Student: The target is an SmtB-like transcriptional repressor from Lentibacillus. Its site is a patch of helices and adjoining loops, where a 94-residue minibinder is modelled to sit.

Target sequence: MLIYWGEVMLETKPSRDEIIMLFKLLSSDARLSIMKLLQRQECCVCELTAALEMTQPAISQHLKKLREGGLIIEERRGQWIYYQMNQSSPLHQVLTVLLNEVPESERQIEKMETNAQC

Starting binder: SYRRVRAALERARQNGDFEGAKRAVRELAEAVRRENGDNANIRRGVELIAEAIGRGDRKIILYAEDLIDAILDDDEDIIAQTAEDIEARLRAIQ

Modelled complex:
Amino acid sequence: MLIYWGEVMLETKPSRDEIIMLFKLLSSDARLSIMKLLQRQECCVCELTAALEMTQPAISQHLKKLREGGLIIEERRGQWIYYQMNQSSPLHQVLTVLLNEVPESERQIEKMETNAQC
Amino acid sequence: SYRRVRAALERARQNGDFEGAKRAVRELAEAVRRENGDNANIRRGVELIAEAIGRGDRKIILYAEDLIDAILDDDEDIIAQTAEDIEARLRAIQ
């Protein structure tokens, strides 16, 4: 049973600085594409590399920026690391609204499903 | 512009058109001289790309695309890292 004790269970709202950070992070075509793919499904680095047709070091650098910004989290599953959206971020609702306006790339999805070597 | 060169490199890579890639790299070098000639990491990256493509390295095309993407993002950290990755690749090819 979930009970609200007055306003104790209030939702977290992002700060002005967090909003500015969000826009800086999403001002990259690569990072926007990564976030759109992660909205669809969790991915390992090789799936993202295949989808975006970029070098793995470049993808890893973008993932580092997104992780440091709190937009994604890592989960180790055996010998693989999977990335997913950070649903606990105060930015999650705003990010979701923005990403819903970004069309999916069927080409990127197809390349991920066909060429990934995880 | 960088966007046009980026598209030409992508098409050349997808079609296996190495001569088209060489032409696109020459266009990249010209664009850098005009628009980013004062950025040492970009100059170094483009010079190394041109050297690698002259040696017949087809995989350098994807690194060139990564460099252009970083320039378009105006992301100096990624520009610098991409230049370092290009240099490391050039040392790995003999």

How do they meet?

Tutor: Every structure and change in binding here comes from computation, not measurement. The binder's helix 4 lies against target Met54 and Thr55 and reaches Ser28. The following loop and helix 5 meet target Arg31, Pro57, Gln61, His62 and Lys65, while helix 1 faces target Glu53 and Arg107. Each round alters the working design, meaning the best so far.

Student: True or false: with Q14E+D66F, the binder no longer binds as well as the starting design.

Tutor: True, it is predicted to bind far less well. Binder Asp66, in helix 4, hydrogen-bonds to the backbone and side chain of target Thr55, which phenylalanine's ring cannot do. Binder Gln14, in helix 1, only grazes target Glu53 and Arg107. The variant has no reliable placement, so blaming lost hydrogen bonds is an inference.

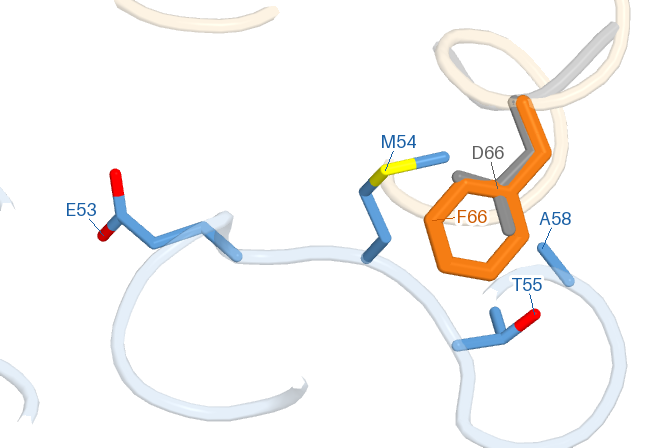
D66F, overlaid on the earlier pose near target Glu53, Met54, Thr55 and Ala58, with the old side chain gray, the new one orange and target residues blue. Dashes in these pictures mark polar contacts in a single prediction; the description keeps to bonds found in a majority of the models.

Student: Does D69I+D77H make this a weaker binder?

Tutor: Yes, much weaker in the prediction, with no dependable pose. Binder Asp69, in helix 4, just brushes target Met54, while Asp77, in helix 5, forms a salt bridge with target Lys65. Histidine may be a poor partner for that lysine, though either replacement could be responsible.

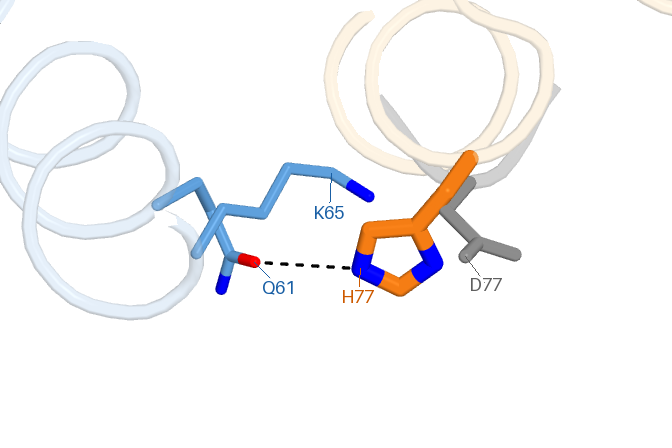
D77H beside target Gln61 and Lys65.

Student: Would L62Y+D85E help or hurt the interaction?

Tutor: It is predicted to hurt, though less severely than the previous pairs. Binder Leu62, in helix 4, rests against target Met54 and Thr55, and binder Asp85, in helix 5, against target Pro57. Tyrosine may be too bulky for leucine's spot, but the new contacts are uncertain.

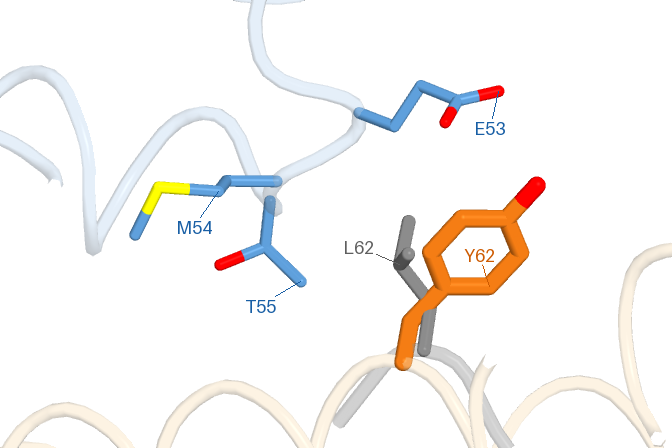
L62Y beside target Glu53, Met54 and Thr55.

Student: Say R13Y+D75W goes into the binder. Gain, loss, or no real change?

Tutor: A large predicted loss. Binder Arg13, in helix 1, pairs with target Glu53, and the binder's loop residue Asp75 bridges target Arg31 and Lys65. Neutral aromatic rings cannot keep these salt bridges, which may be why no clear binding arrangement emerges.

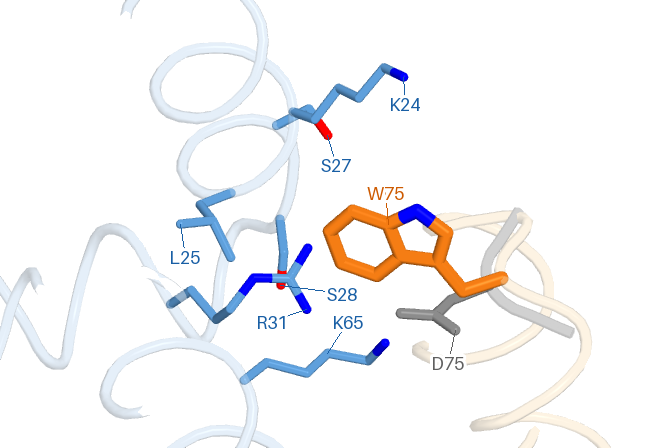
D75W, overlaid on the earlier pose, with target residues including Ser28, Arg31 and Lys65.

Student: Rank Y63N+D73R against the working design: which binds more strongly?

Tutor: The working design, by a wide computed margin. In binder helix 4, Tyr63 leans on target Thr55, and Asp73 hydrogen-bonds to target Ser28. The variant cannot be placed reliably. Plausibly asparagine offers too little packing surface, or arginine fails to replace aspartate as a hydrogen-bond acceptor.

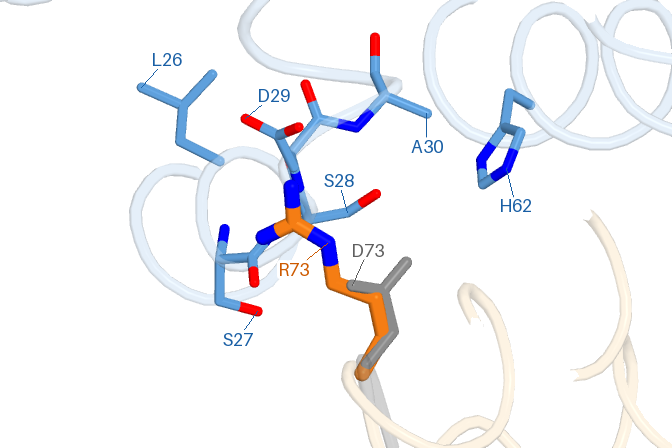
D73R, overlaid on the earlier pose, with target residues including Ser28, Asp29 and His62.

Student: True or false: with Y63T+D75Q, binding falls below that of the working design.

Tutor: True, it is predicted to fall far below, and the pose is unresolved. The binder gives up its ring against target Thr55 and its charge facing target Arg31 and Lys65. Glutamine is polar but neutral, so polarity alone may not suffice there, although the threonine could also explain the loss.

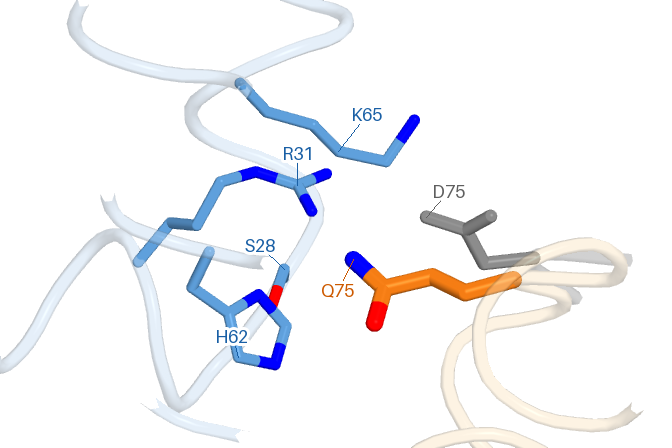
D75Q, overlaid on the earlier pose near target Ser28, Arg31, His62 and Lys65.

Student: Does D66T+D75Y weaken binding?

Tutor: Yes, greatly, as modelled, leaving no trustworthy pose. Threonine can hydrogen-bond, but being neutral and branched it may not hold target Thr55 as binder Asp66 does. Tyrosine also removes the charge behind the binder loop's salt bridges.

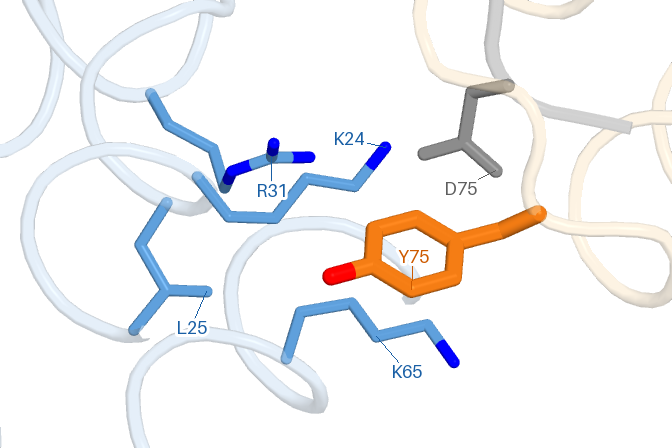
D75Y beside target Lys24, Leu25, Arg31 and Lys65.

Student: Would R13N+D77W help or hurt?

Tutor: Hurt badly, the prediction says. Binder Arg13 and Asp77 form salt bridges with target Glu53 and Lys65, respectively. Asparagine is short and uncharged, and tryptophan may be awkwardly large beside the lysine, but without a credible pose these remain guesses.

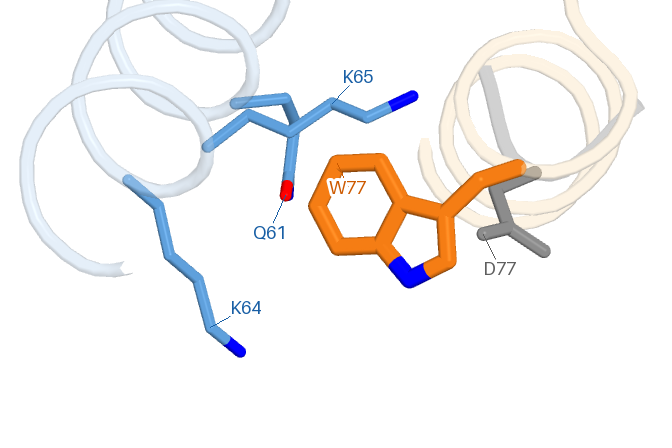
D77W beside target Gln61, Lys64 and Lys65.

Student: Say the binder carries Q14E+Y63N. Gain, loss, or no real change?

Tutor: A large computed loss, with the placement again uncertain. Binder Glu14 may be repelled by target Glu53, and binder Asn63 lacks the ring that covers target Thr55. Both replacements appear in earlier losing rounds, but neither is tried alone.

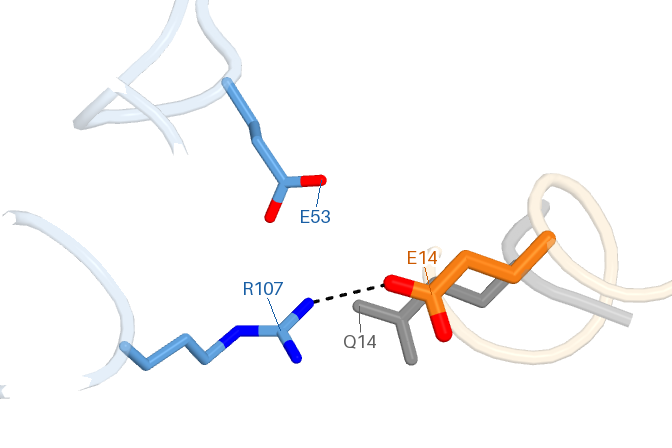
Q14E beside target Glu53 and Arg107.

Student: Which binds more strongly, D66T+D75P or the working design?

Tutor: The working design is expected to be far stronger. The binder again loses the aspartates that engage target Thr55, Arg31 and Lys65, and proline may also distort its loop. No new contacts can be trusted, and the working design is still the starting sequence.

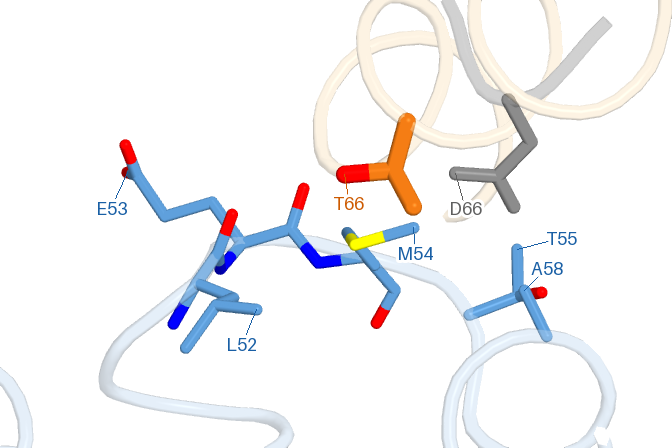
D66T, overlaid on the earlier pose, with target residues including Met54, Thr55 and Ala58.

Student: True or false: with R55L+T82I, the binder no longer binds as well as the working design.

Tutor: False, it is predicted to bind better, and both replacements carry forward. Binder positions 55, in helix 3, and 82, in helix 5, make no lasting target contact before or after, so contacts do not explain the gain. The more hydrophobic side chains might steady the binder's own fold.

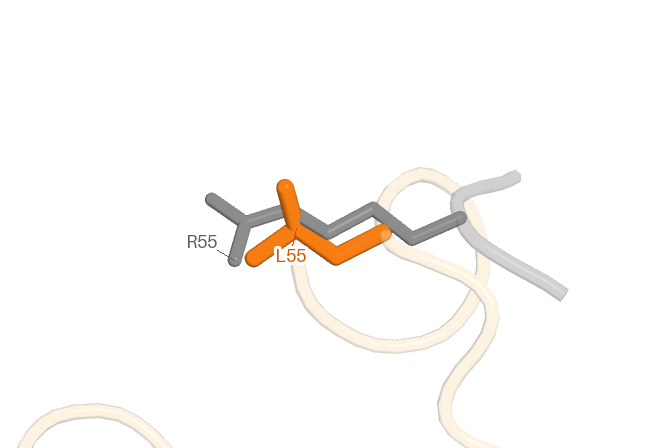
R55L, with no target residue near enough to draw.

Student: Does Q14R+D85H make this a weaker binder?

Tutor: No, a stronger one by prediction, and both join the working design. Where binder Gln14 hardly reaches the target, Arg14 forms a salt bridge with target Glu53, although it also approaches the like-charged target Arg107. Binder His85 rests on target Pro57 as aspartate does. The new bridge is a plausible cause, but this round does not separate the two replacements.

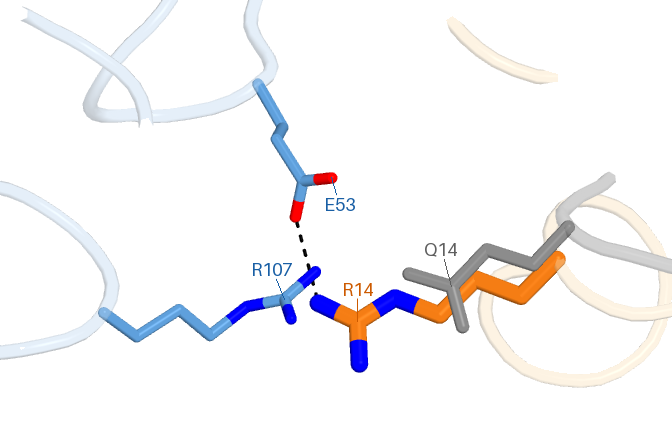
Q14R beside target Glu53 and Arg107.

Student: Would F18L+E87A help or hurt the interaction?

Tutor: Neither, really: computed binding is about the same, so the pair is not kept. Binder Phe18, in helix 2, and Glu87, in helix 5, have no persistent contact with the target, and neither do their smaller replacements.

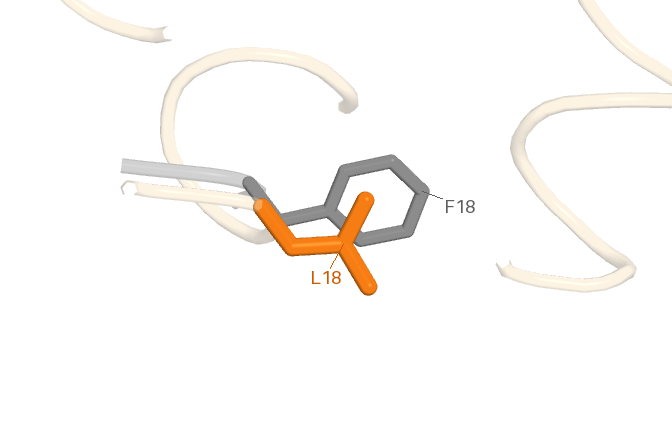
F18L, with no target residue within drawing range.

Student: Say L67F+Q81K is introduced. Gain, loss, or no real change?

Tutor: A predicted gain, and both are kept. In the working design, binder Gln81 in helix 5 lies against target Gln61, and lysine's long side chain preserves that packing. Binder position 67, in helix 4, has no stable target contact as leucine or phenylalanine. The contacts leave this improvement unexplained.

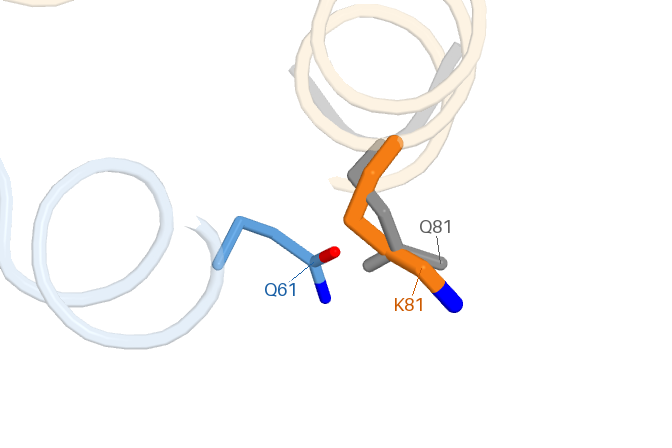
Q81K beside target Gln61.

Student: Rank A8E+A40P against the working design: which binds more strongly?

Tutor: Neither, they look equivalent in the prediction, and the working design stands. Binder positions 8, in helix 1, and 40, in helix 3, do not consistently touch the target before or after, which may explain why even a new charge and a proline are tolerated.

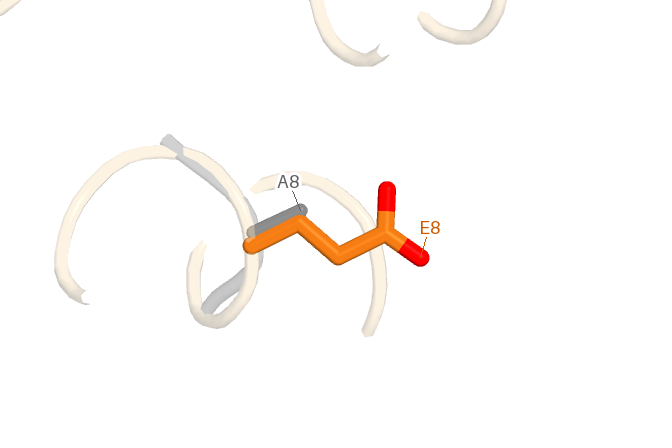
A8E, with no target residue close enough to show.

Student: True or false: with G20A+E51R, the binder holds the target less well.

Tutor: False, it is modelled to bind about as well, and neither replacement is adopted. The added methyl group in binder helix 2 and the charge reversal in helix 3 neither make nor break a steady target contact.

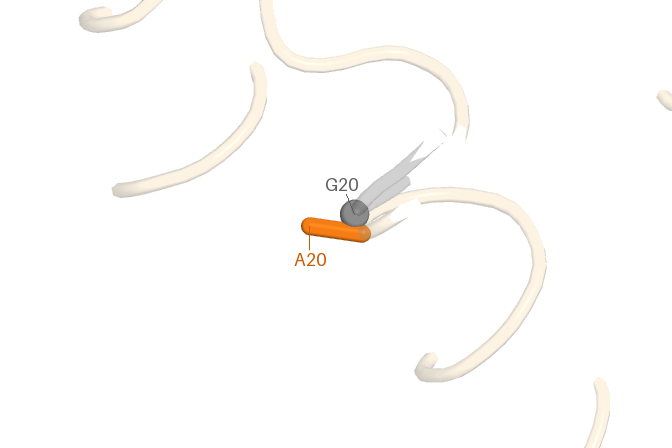
G20A, with no target residue near enough to appear.

Student: Does D77Q+H85E make this a weaker binder?

Tutor: No, predicted binding is essentially unchanged, so the working design stays. Binder Gln77 hydrogen-bonds to target Lys65 in place of aspartate's salt bridge, and binder Glu85 keeps the packing against target Pro57. This suggests that, in this background, position 77 can do without a charge and position 85 without histidine.

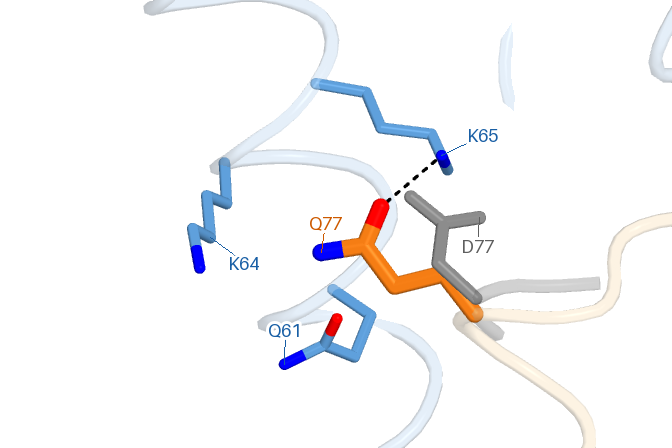
D77Q beside target Gln61, Lys64 and Lys65.

Student: Which design comes out best overall?

Tutor: The one carrying Q14R+R55L+L67F+Q81K+T82I+D85H. It is predicted to bind far better than the start, with a confidently modelled interface.

Its sequence is: SYRRVRAALERARRNGDFEGAKRAVRELAEAVRRENGDNANIRRGVELIAEAIGLGDRKIILYAEDFIDAILDDDEDIIAKIAEHIEARLRAIQ

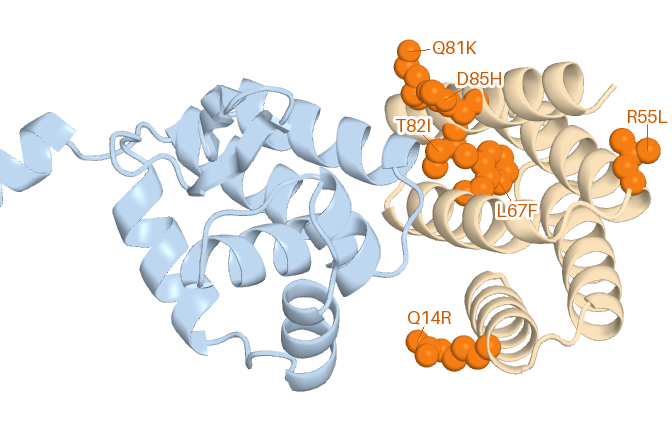
The final complex, with the target pale blue, the binder pale orange and side chains that differ from the start as orange spheres.

Student: So what does this target want from a binder?

Tutor: The predictions favor aspartates at binder positions 66, 73 and 75. In the final model, the first hydrogen-bonds to target Thr55, the second to target Ser28, and the third forms a salt bridge with target Arg31. They also favor binder arginines at 13 and 14, both pairing with target Glu53.

Packing comes from binder Leu62 and Tyr63 around target Thr55, and from binder Ile78, which is never varied, against target Gln61, His62 and Lys65. Binder Lys81 lies along target Gln61. Two binder positions look more flexible: 77 accepts aspartate or glutamine as a partner for target Lys65, and 85 accepts several side chains against target Pro57. Hydrophobic replacements outside the contact patch may help too.

The predictions argue against removing those three aspartates or binder Arg13, shrinking binder Tyr63, placing an acid at binder position 14, or putting aromatic rings at binder positions 62, 66, 75 or 77. Because every replacement comes paired with another, each warning about a single position remains an inference.